# Side-chain choices in a minibinder against a YhcH/YjgK/YiaL family protein

This site on a YhcH/YjgK/YiaL family protein from Mesomycoplasma mixes hydrophobic side chains with charged ones across its strands and loops. A binder has to cover the nonpolar surface while leaving nearby polar groups either a partner or access to water.

The target sequence is: MIFDKLENLHKYKSINKHLPELINFLETTNLSELPLGKVEINGNNLFALNIDALSFDDENAMYEYHKQYADLHIQLEPKEHYFFDFKENLKNVISEFDSEKDVAFYKKDSIRNIVRPRVGEFVFFFPGEAHLPKFTHEQKNIRKLIFKLKVEN

The starting minibinder has 94 residues: NKEKKEIIKKAKKLKKKIKKLAKKDPKEALKVLKEVVKIISKLDEKDAVKELFDFAWEVKDEFKKAGNYTKEIREAIKKILEIVNILDASLEFN

Predicted complex (target, then binder):
Amino acid sequence: MIFDKLENLHKYKSINKHLPELINFLETTNLSELPLGKVEINGNNLFALNIDALSFDDENAMYEYHKQYADLHIQLEPKEHYFFDFKENLKNVISEFDSEKDVAFYKKDSIRNIVRPRVGEFVFFFPGEAHLPKFTHEQKNIRKLIFKLKVEN
Amino acid sequence: NKEKKEIIKKAKKLKKKIKKLAKKDPKEALKVLKEVVKIISKLDEKDAVKELFDFAWEVKDEFKKAGNYTKEIREAIKKILEIVNILDASLEFN
């Protein structure tokens, strides 16, 4: 995973072939004008999820695991905490991998790694990196942007 | 549409029943909770996600206030929220 300031995103252009196009989109687009929901940037290769996300707390939190897409999370508000761990440390499957939705879910069996991004920072997860986003005790919903970058080859 | 309106009306009635039972008869309240989930799950996915999430949040609060947020109640609410998260992830891709 990568946790850094958005101003440093250009340093990571080589990690995914769609990242240069995402950087250009971020530089040329007013993110506050994006419609809610799915926004296609390059079809299914690169798209945004502009959402008012359902939050997790201690009782509803679940780890996510993706295979086909990397996730770049941009903070619209400084309330969202992220747990992450190696998949092998997550013993309890809630939902097996669904290839159509590119997701599996696991119980919150690990709390050892946490990041608390602020506005102007990002968190990037490679495919295969288990992560638990949307965690907060403060509110029912979290405004966020998630960019999905297709992994190929 | 008539079917959605009837489902929401019935769910509201049963939610009020849970509020009354949360303190005095949590076992009966749990049975009513399971019935509400069943009824709300008849909605299309988008409406069901919204209604189930709101319901789970409301019911968790009622049982906590009543002093009856037992392991059994907590597990039932956790299952509702797992369904919500799975359905919500599906809607995010479509």

However plausible they seem, the structures and binding effects described here are computed predictions, not measurements.

The binder meets the target through helices 3 and 4 and the loop between them. Each mutant makes one substitution in the reference, meaning the best design so far, and is compared with it. The starting design is the first reference.

## K78M

Binder K78, on helix 4, only grazes target E59. Replacing it with methionine leaves predicted binding about the same, and the reference stands. The methionine lies against target E59 and N60, but binder Y69 no longer packs against E59, so one contact may simply offset another.

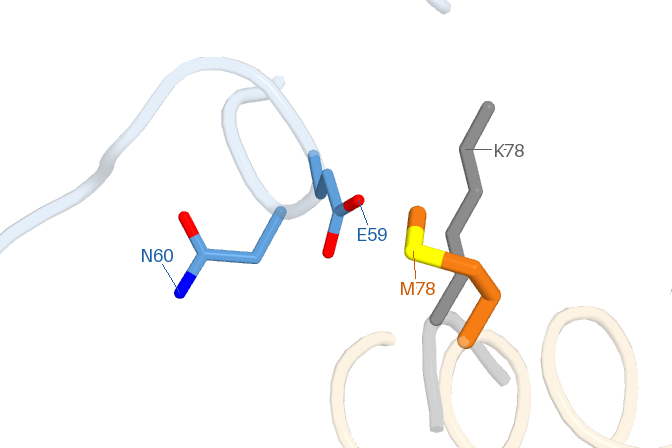
K78M beside target E59 and N60, with the old side chain in gray, the new one in orange and target residues in blue. The close-ups each come from a single predicted structure, whose polar contacts are dashed; a bond that most other predictions lack is treated as absent in the text.

## A89L

The methyl group of binder A89, on helix 4, rests against target F105, a strand residue. Leucine here is predicted to weaken binding and is not kept. The mutant has no reliably modelled pose, so its contacts are unknown, but a space that suits alanine may be too tight for leucine.

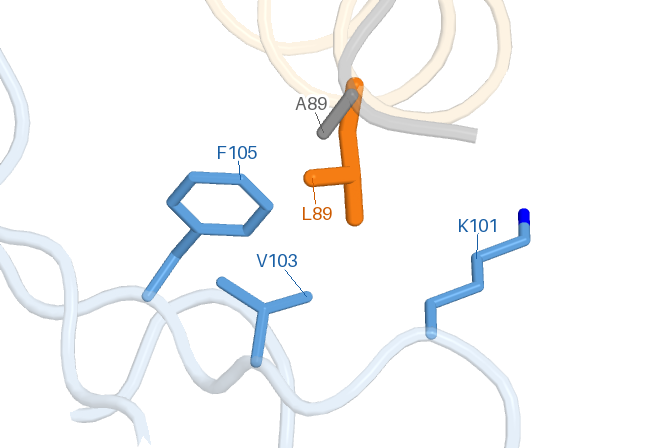
A89L shown with target K101, V103 and F105.

## F53M

On helix 3, binder F53 lies against target L54 and K140. The methionine mutant is inferior by the score, so phenylalanine stays. The complex cannot be modelled with confidence. One possibility is that a flexible chain, although hydrophobic, is a poor replacement for a flat, rigid ring.

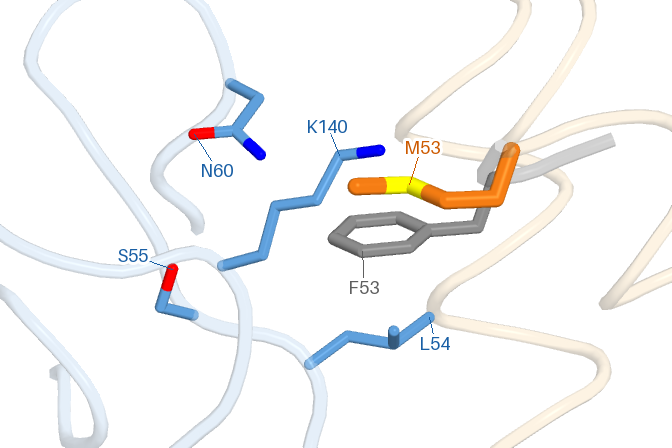
F53M shown with target L54, S55, N60 and K140.

## D88Y

Binder D88, on helix 4, touches the hydrophobic target residue L54. Exchanging it for tyrosine is predicted to weaken binding, and the reference is unchanged. No dependable pose is available to explain this, and either the added bulk or the lost charge could be responsible.

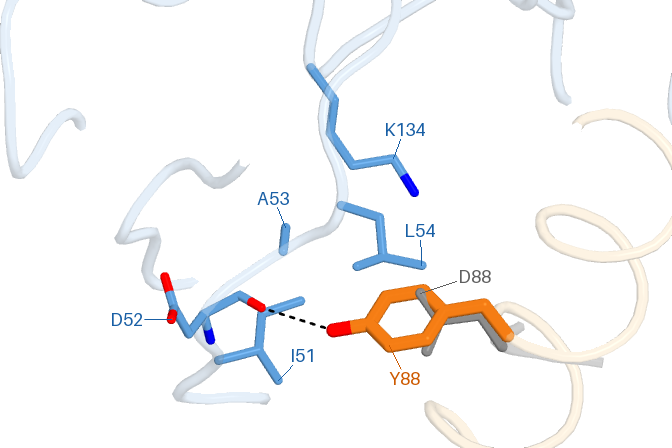
D88Y among target I51, D52, A53, L54 and K134.

## Y69L

From the connecting loop, binder Y69 both packs against target E59 and hydrogen-bonds to it. With leucine in its place, the design is inferior by the score and is set aside. Its placement on the target is uncertain, but the leucine side chain cannot donate a hydrogen bond, which may account for the loss.

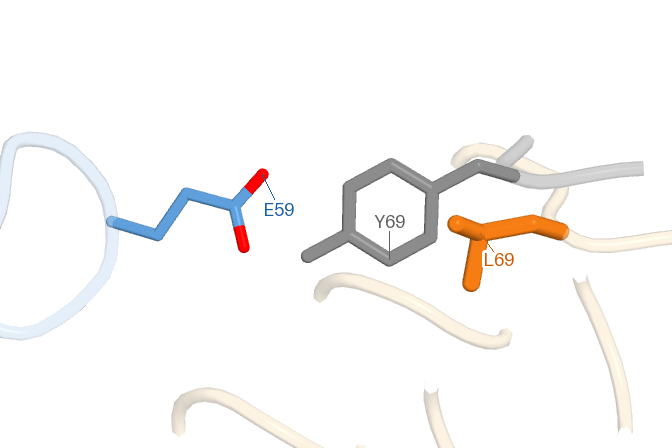
Binder substitution Y69L shown with target E59.

## L81F

Binder L81, on helix 4, contacts N60 in a target loop. Phenylalanine at this position is predicted to strengthen binding greatly, and the mutant becomes the reference.

The ring keeps the N60 contact and also reaches target F56. Binder F53 and V84 now meet F56 too, and binder W57 meets target D57, although the salt bridge from binder D54 to target K140 is lost. The larger aromatic side chain probably completes a hydrophobic cluster around F56.

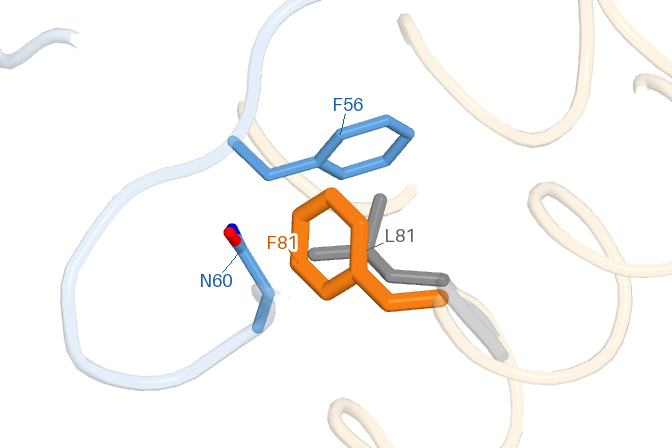
L81F beside target F56 and N60.

## F93M

In the new reference, binder F93, at the end of helix 4, touches target Y69, E100, K101 and D102. Methionine scores about the same and is not adopted. It retains target Y69 and K101 and trades the other contacts for target F47, suggesting that this position tolerates more than one packing arrangement.

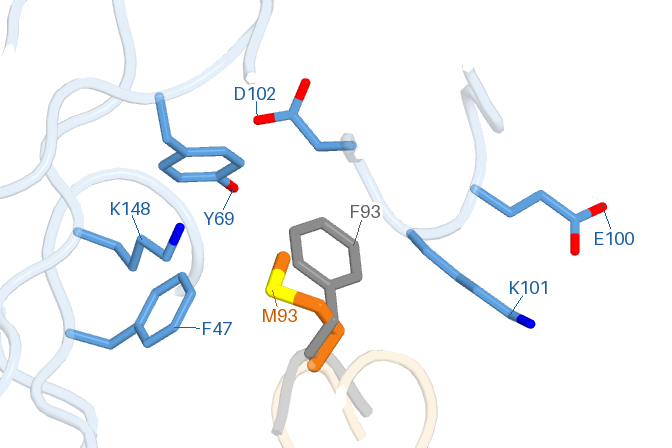
F93M among target F47, Y69, E100, K101, D102 and K148.

## N85R

Binder N85, on helix 4, sits against target F56, M62 and F105. The arginine mutant is superior by the score, so N85R joins L81F in the reference.

Arginine preserves those contacts, extends to target K134 and forms a salt bridge with target E64. Binder F53 also gains contact with target S55. The long side chain appears to suit the mixed surface, with its hydrocarbon stem available for packing and its charged tip paired with an acid. These gains presumably outweigh repulsion from the nearby positive charge of K134.

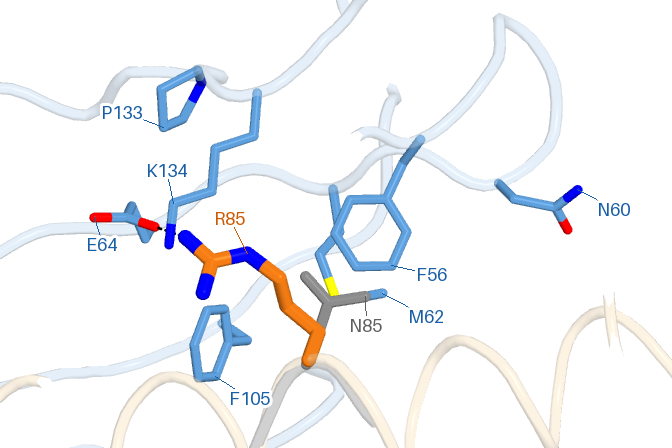
N85R among target F56, N60, M62, E64, F105, P133 and K134.

## V84Y

Binder V84, on helix 4, is part of the cluster around target F56. A tyrosine here is predicted to weaken binding sharply, and valine is retained. The tyrosine contacts target L54 instead, while binder F81 loses target F56, binder F53 loses target S55 and binder W57 loses target D57. The large ring seems to disrupt packing across both helices.

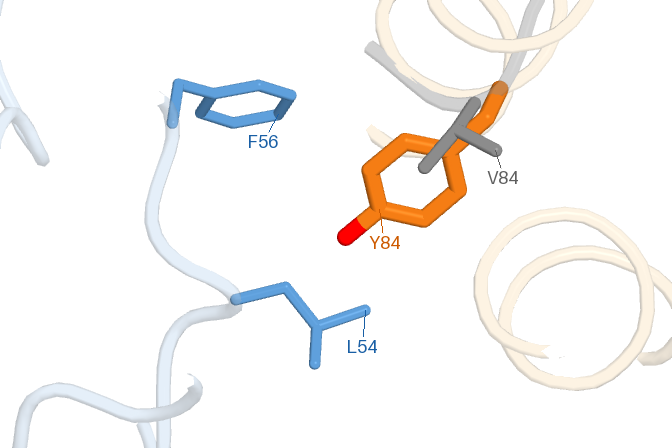
V84Y beside target L54 and F56.

## E58D

Binder E58, on helix 3, makes no consistent contact with the target. Shortening it to aspartate is about neutral by the score, so the reference stands. Aspartate keeps the charge and likewise finds no steady partner. Binder W57 loses its contact with target D57, apparently at little cost.

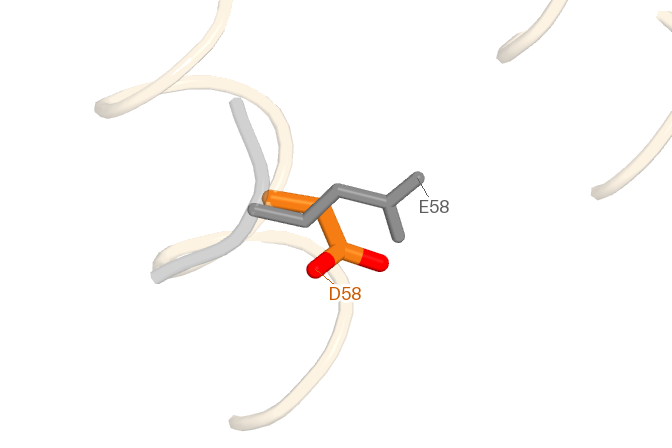
E58D, with no target residue close enough to be drawn.

## F81D

Binder F81 spans target F56 and N60. Substituting aspartate is predicted to weaken binding, and phenylalanine stays. The aspartate touches only N60. Binder V84 loses F56 as well, and binder F53 and W57 lose target S55 and D57, respectively. A new hydrogen bond from binder R85 to the backbone of target L54 evidently does not compensate. As with leucine here, the likely shortcoming is the absence of a ring that reaches F56.

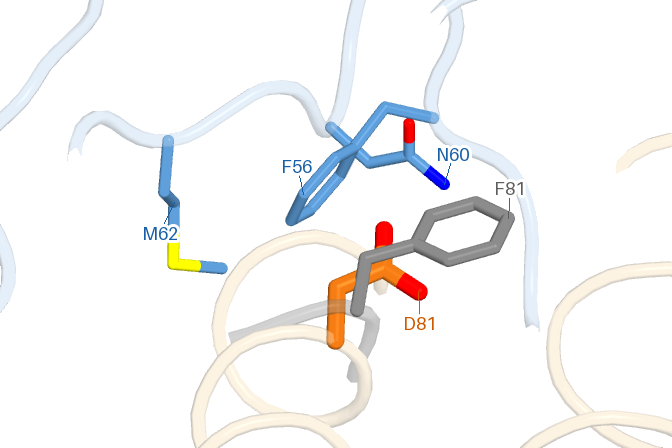
F81D beside target F56, N60 and M62.

## E92F

Binder E92, on helix 4, forms a salt bridge with target K134. The phenylalanine mutant is inferior by the score and is dropped. Its ring finds target L49 and I51, but the salt bridge disappears, along with contacts from binder R85, D88 and F93 to target K134, L54 and E100, respectively. The charge pair and the surrounding fit seem worth more than the new hydrophobic contact.

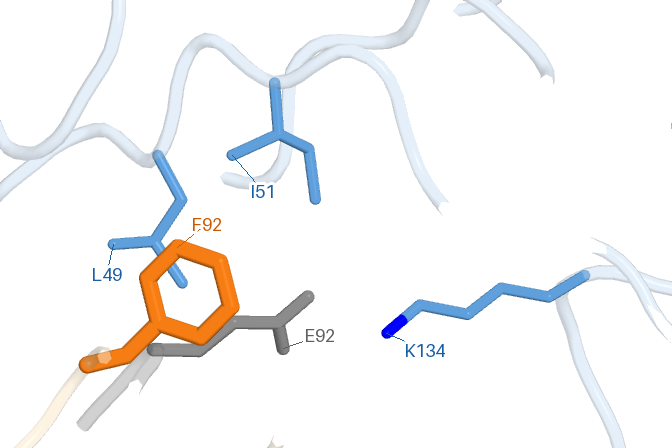
E92F beside target L49, I51 and K134.

## W57Y

On helix 3, binder W57 rests against target D57 and K140. Predicted binding changes little with tyrosine, and the reference keeps tryptophan. Tyrosine still touches K140 and hydrogen-bonds to the backbone of target S55 and D57, while binder K78 gains contact with target E59. The polar contacts may balance the smaller ring's reduced packing.

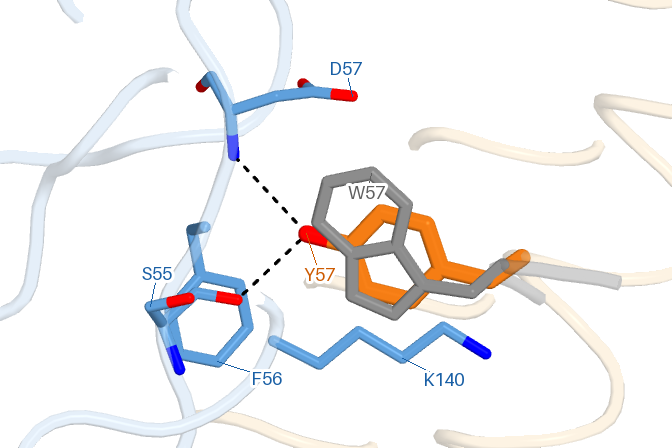
W57Y among target S55, F56, D57 and K140.

## S90D

Binder S90, on helix 4, touches target K101. The aspartate mutant is roughly level with the reference by the score and is not carried forward. It keeps the contact and adds a salt bridge to K101. Elsewhere, binder R74 gains target E59 and binder F53 loses target S55. The new charge pair may do little more than repay the cost of displacing water from both groups.

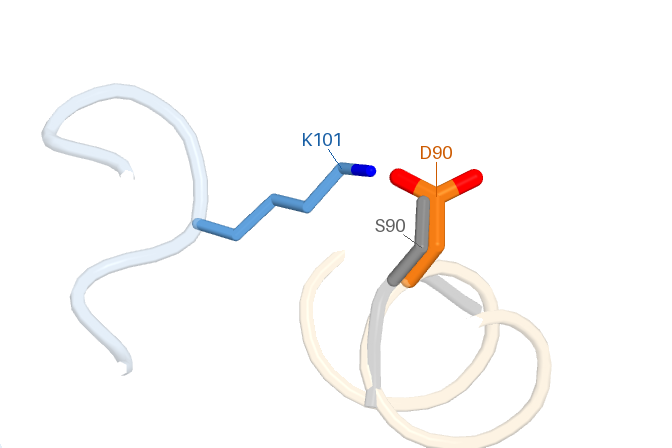
S90D beside target K101.

## F53H

Binder F53 now lies against target L54, S55 and K140. Histidine in its place is predicted to strengthen binding, and this mutant becomes the reference.

Histidine retains the packing against L54 and K140 and hydrogen-bonds to the S55 backbone. Binder W57 also bonds to that backbone, and binder K60 gains packing against target D57. Taken with F53M, this suggests that the position favors a flat ring, especially one with a polar edge.

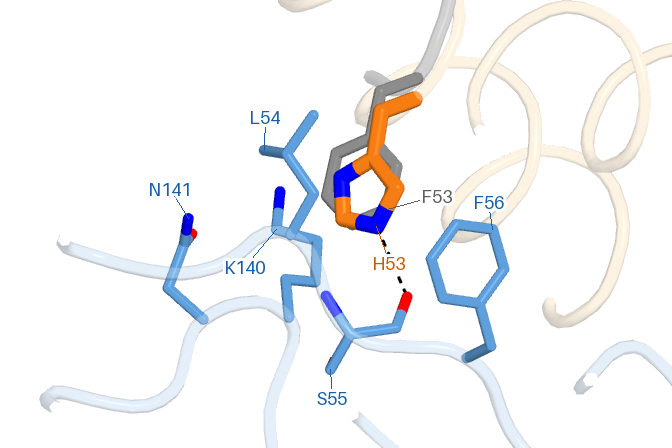
F53H among target L54, S55, F56, K140 and N141.

## The resulting design

The best design combines L81F, N85R and F53H. It is far superior to the start by the score, and its interface is modelled with confidence.

Its sequence is: NKEKKEIIKKAKKLKKKIKKLAKKDPKEALKVLKEVVKIISKLDEKDAVKELHDFAWEVKDEFKKAGNYTKEIREAIKKIFEIVRILDASLEFN

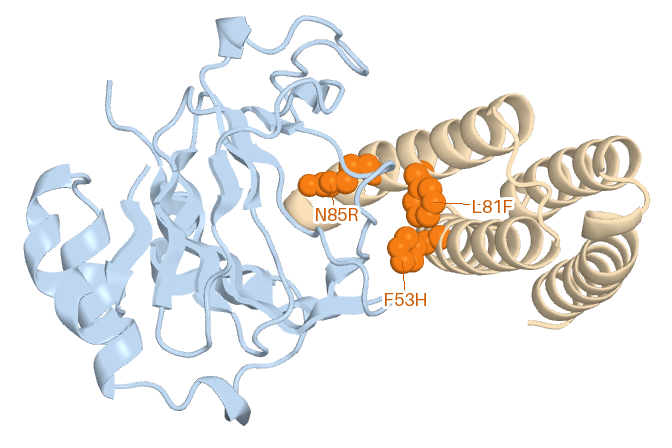
The final complex, with the target in pale blue, the binder in pale orange and the side chains that differ from the start as orange spheres.

## What this target wants from a binder

The predictions favor a nonpolar core around target F56 and F105. On the binder, this means an aromatic ring at 81, compact side chains at 84 and 89, and an arginine at 85 that packs across the core and reaches target E64.

Around that core, they favor matched polar groups: histidine at binder 53 for the target S55 backbone, tyrosine at binder 69 for target E59, and acids at binder 88 and 92, both paired with target K134 in the final model. Binder 57 accepts either tryptophan or tyrosine, and the substitutions tried at 58, 78, 90 and 93 make little predicted difference.

The predictions disfavor the bulkier side chains tried at binder 84, 88 and 89, replacing the rings at 53, 69 or 81 with nonaromatic groups, and trading the salt bridge at 92 for hydrophobic contact.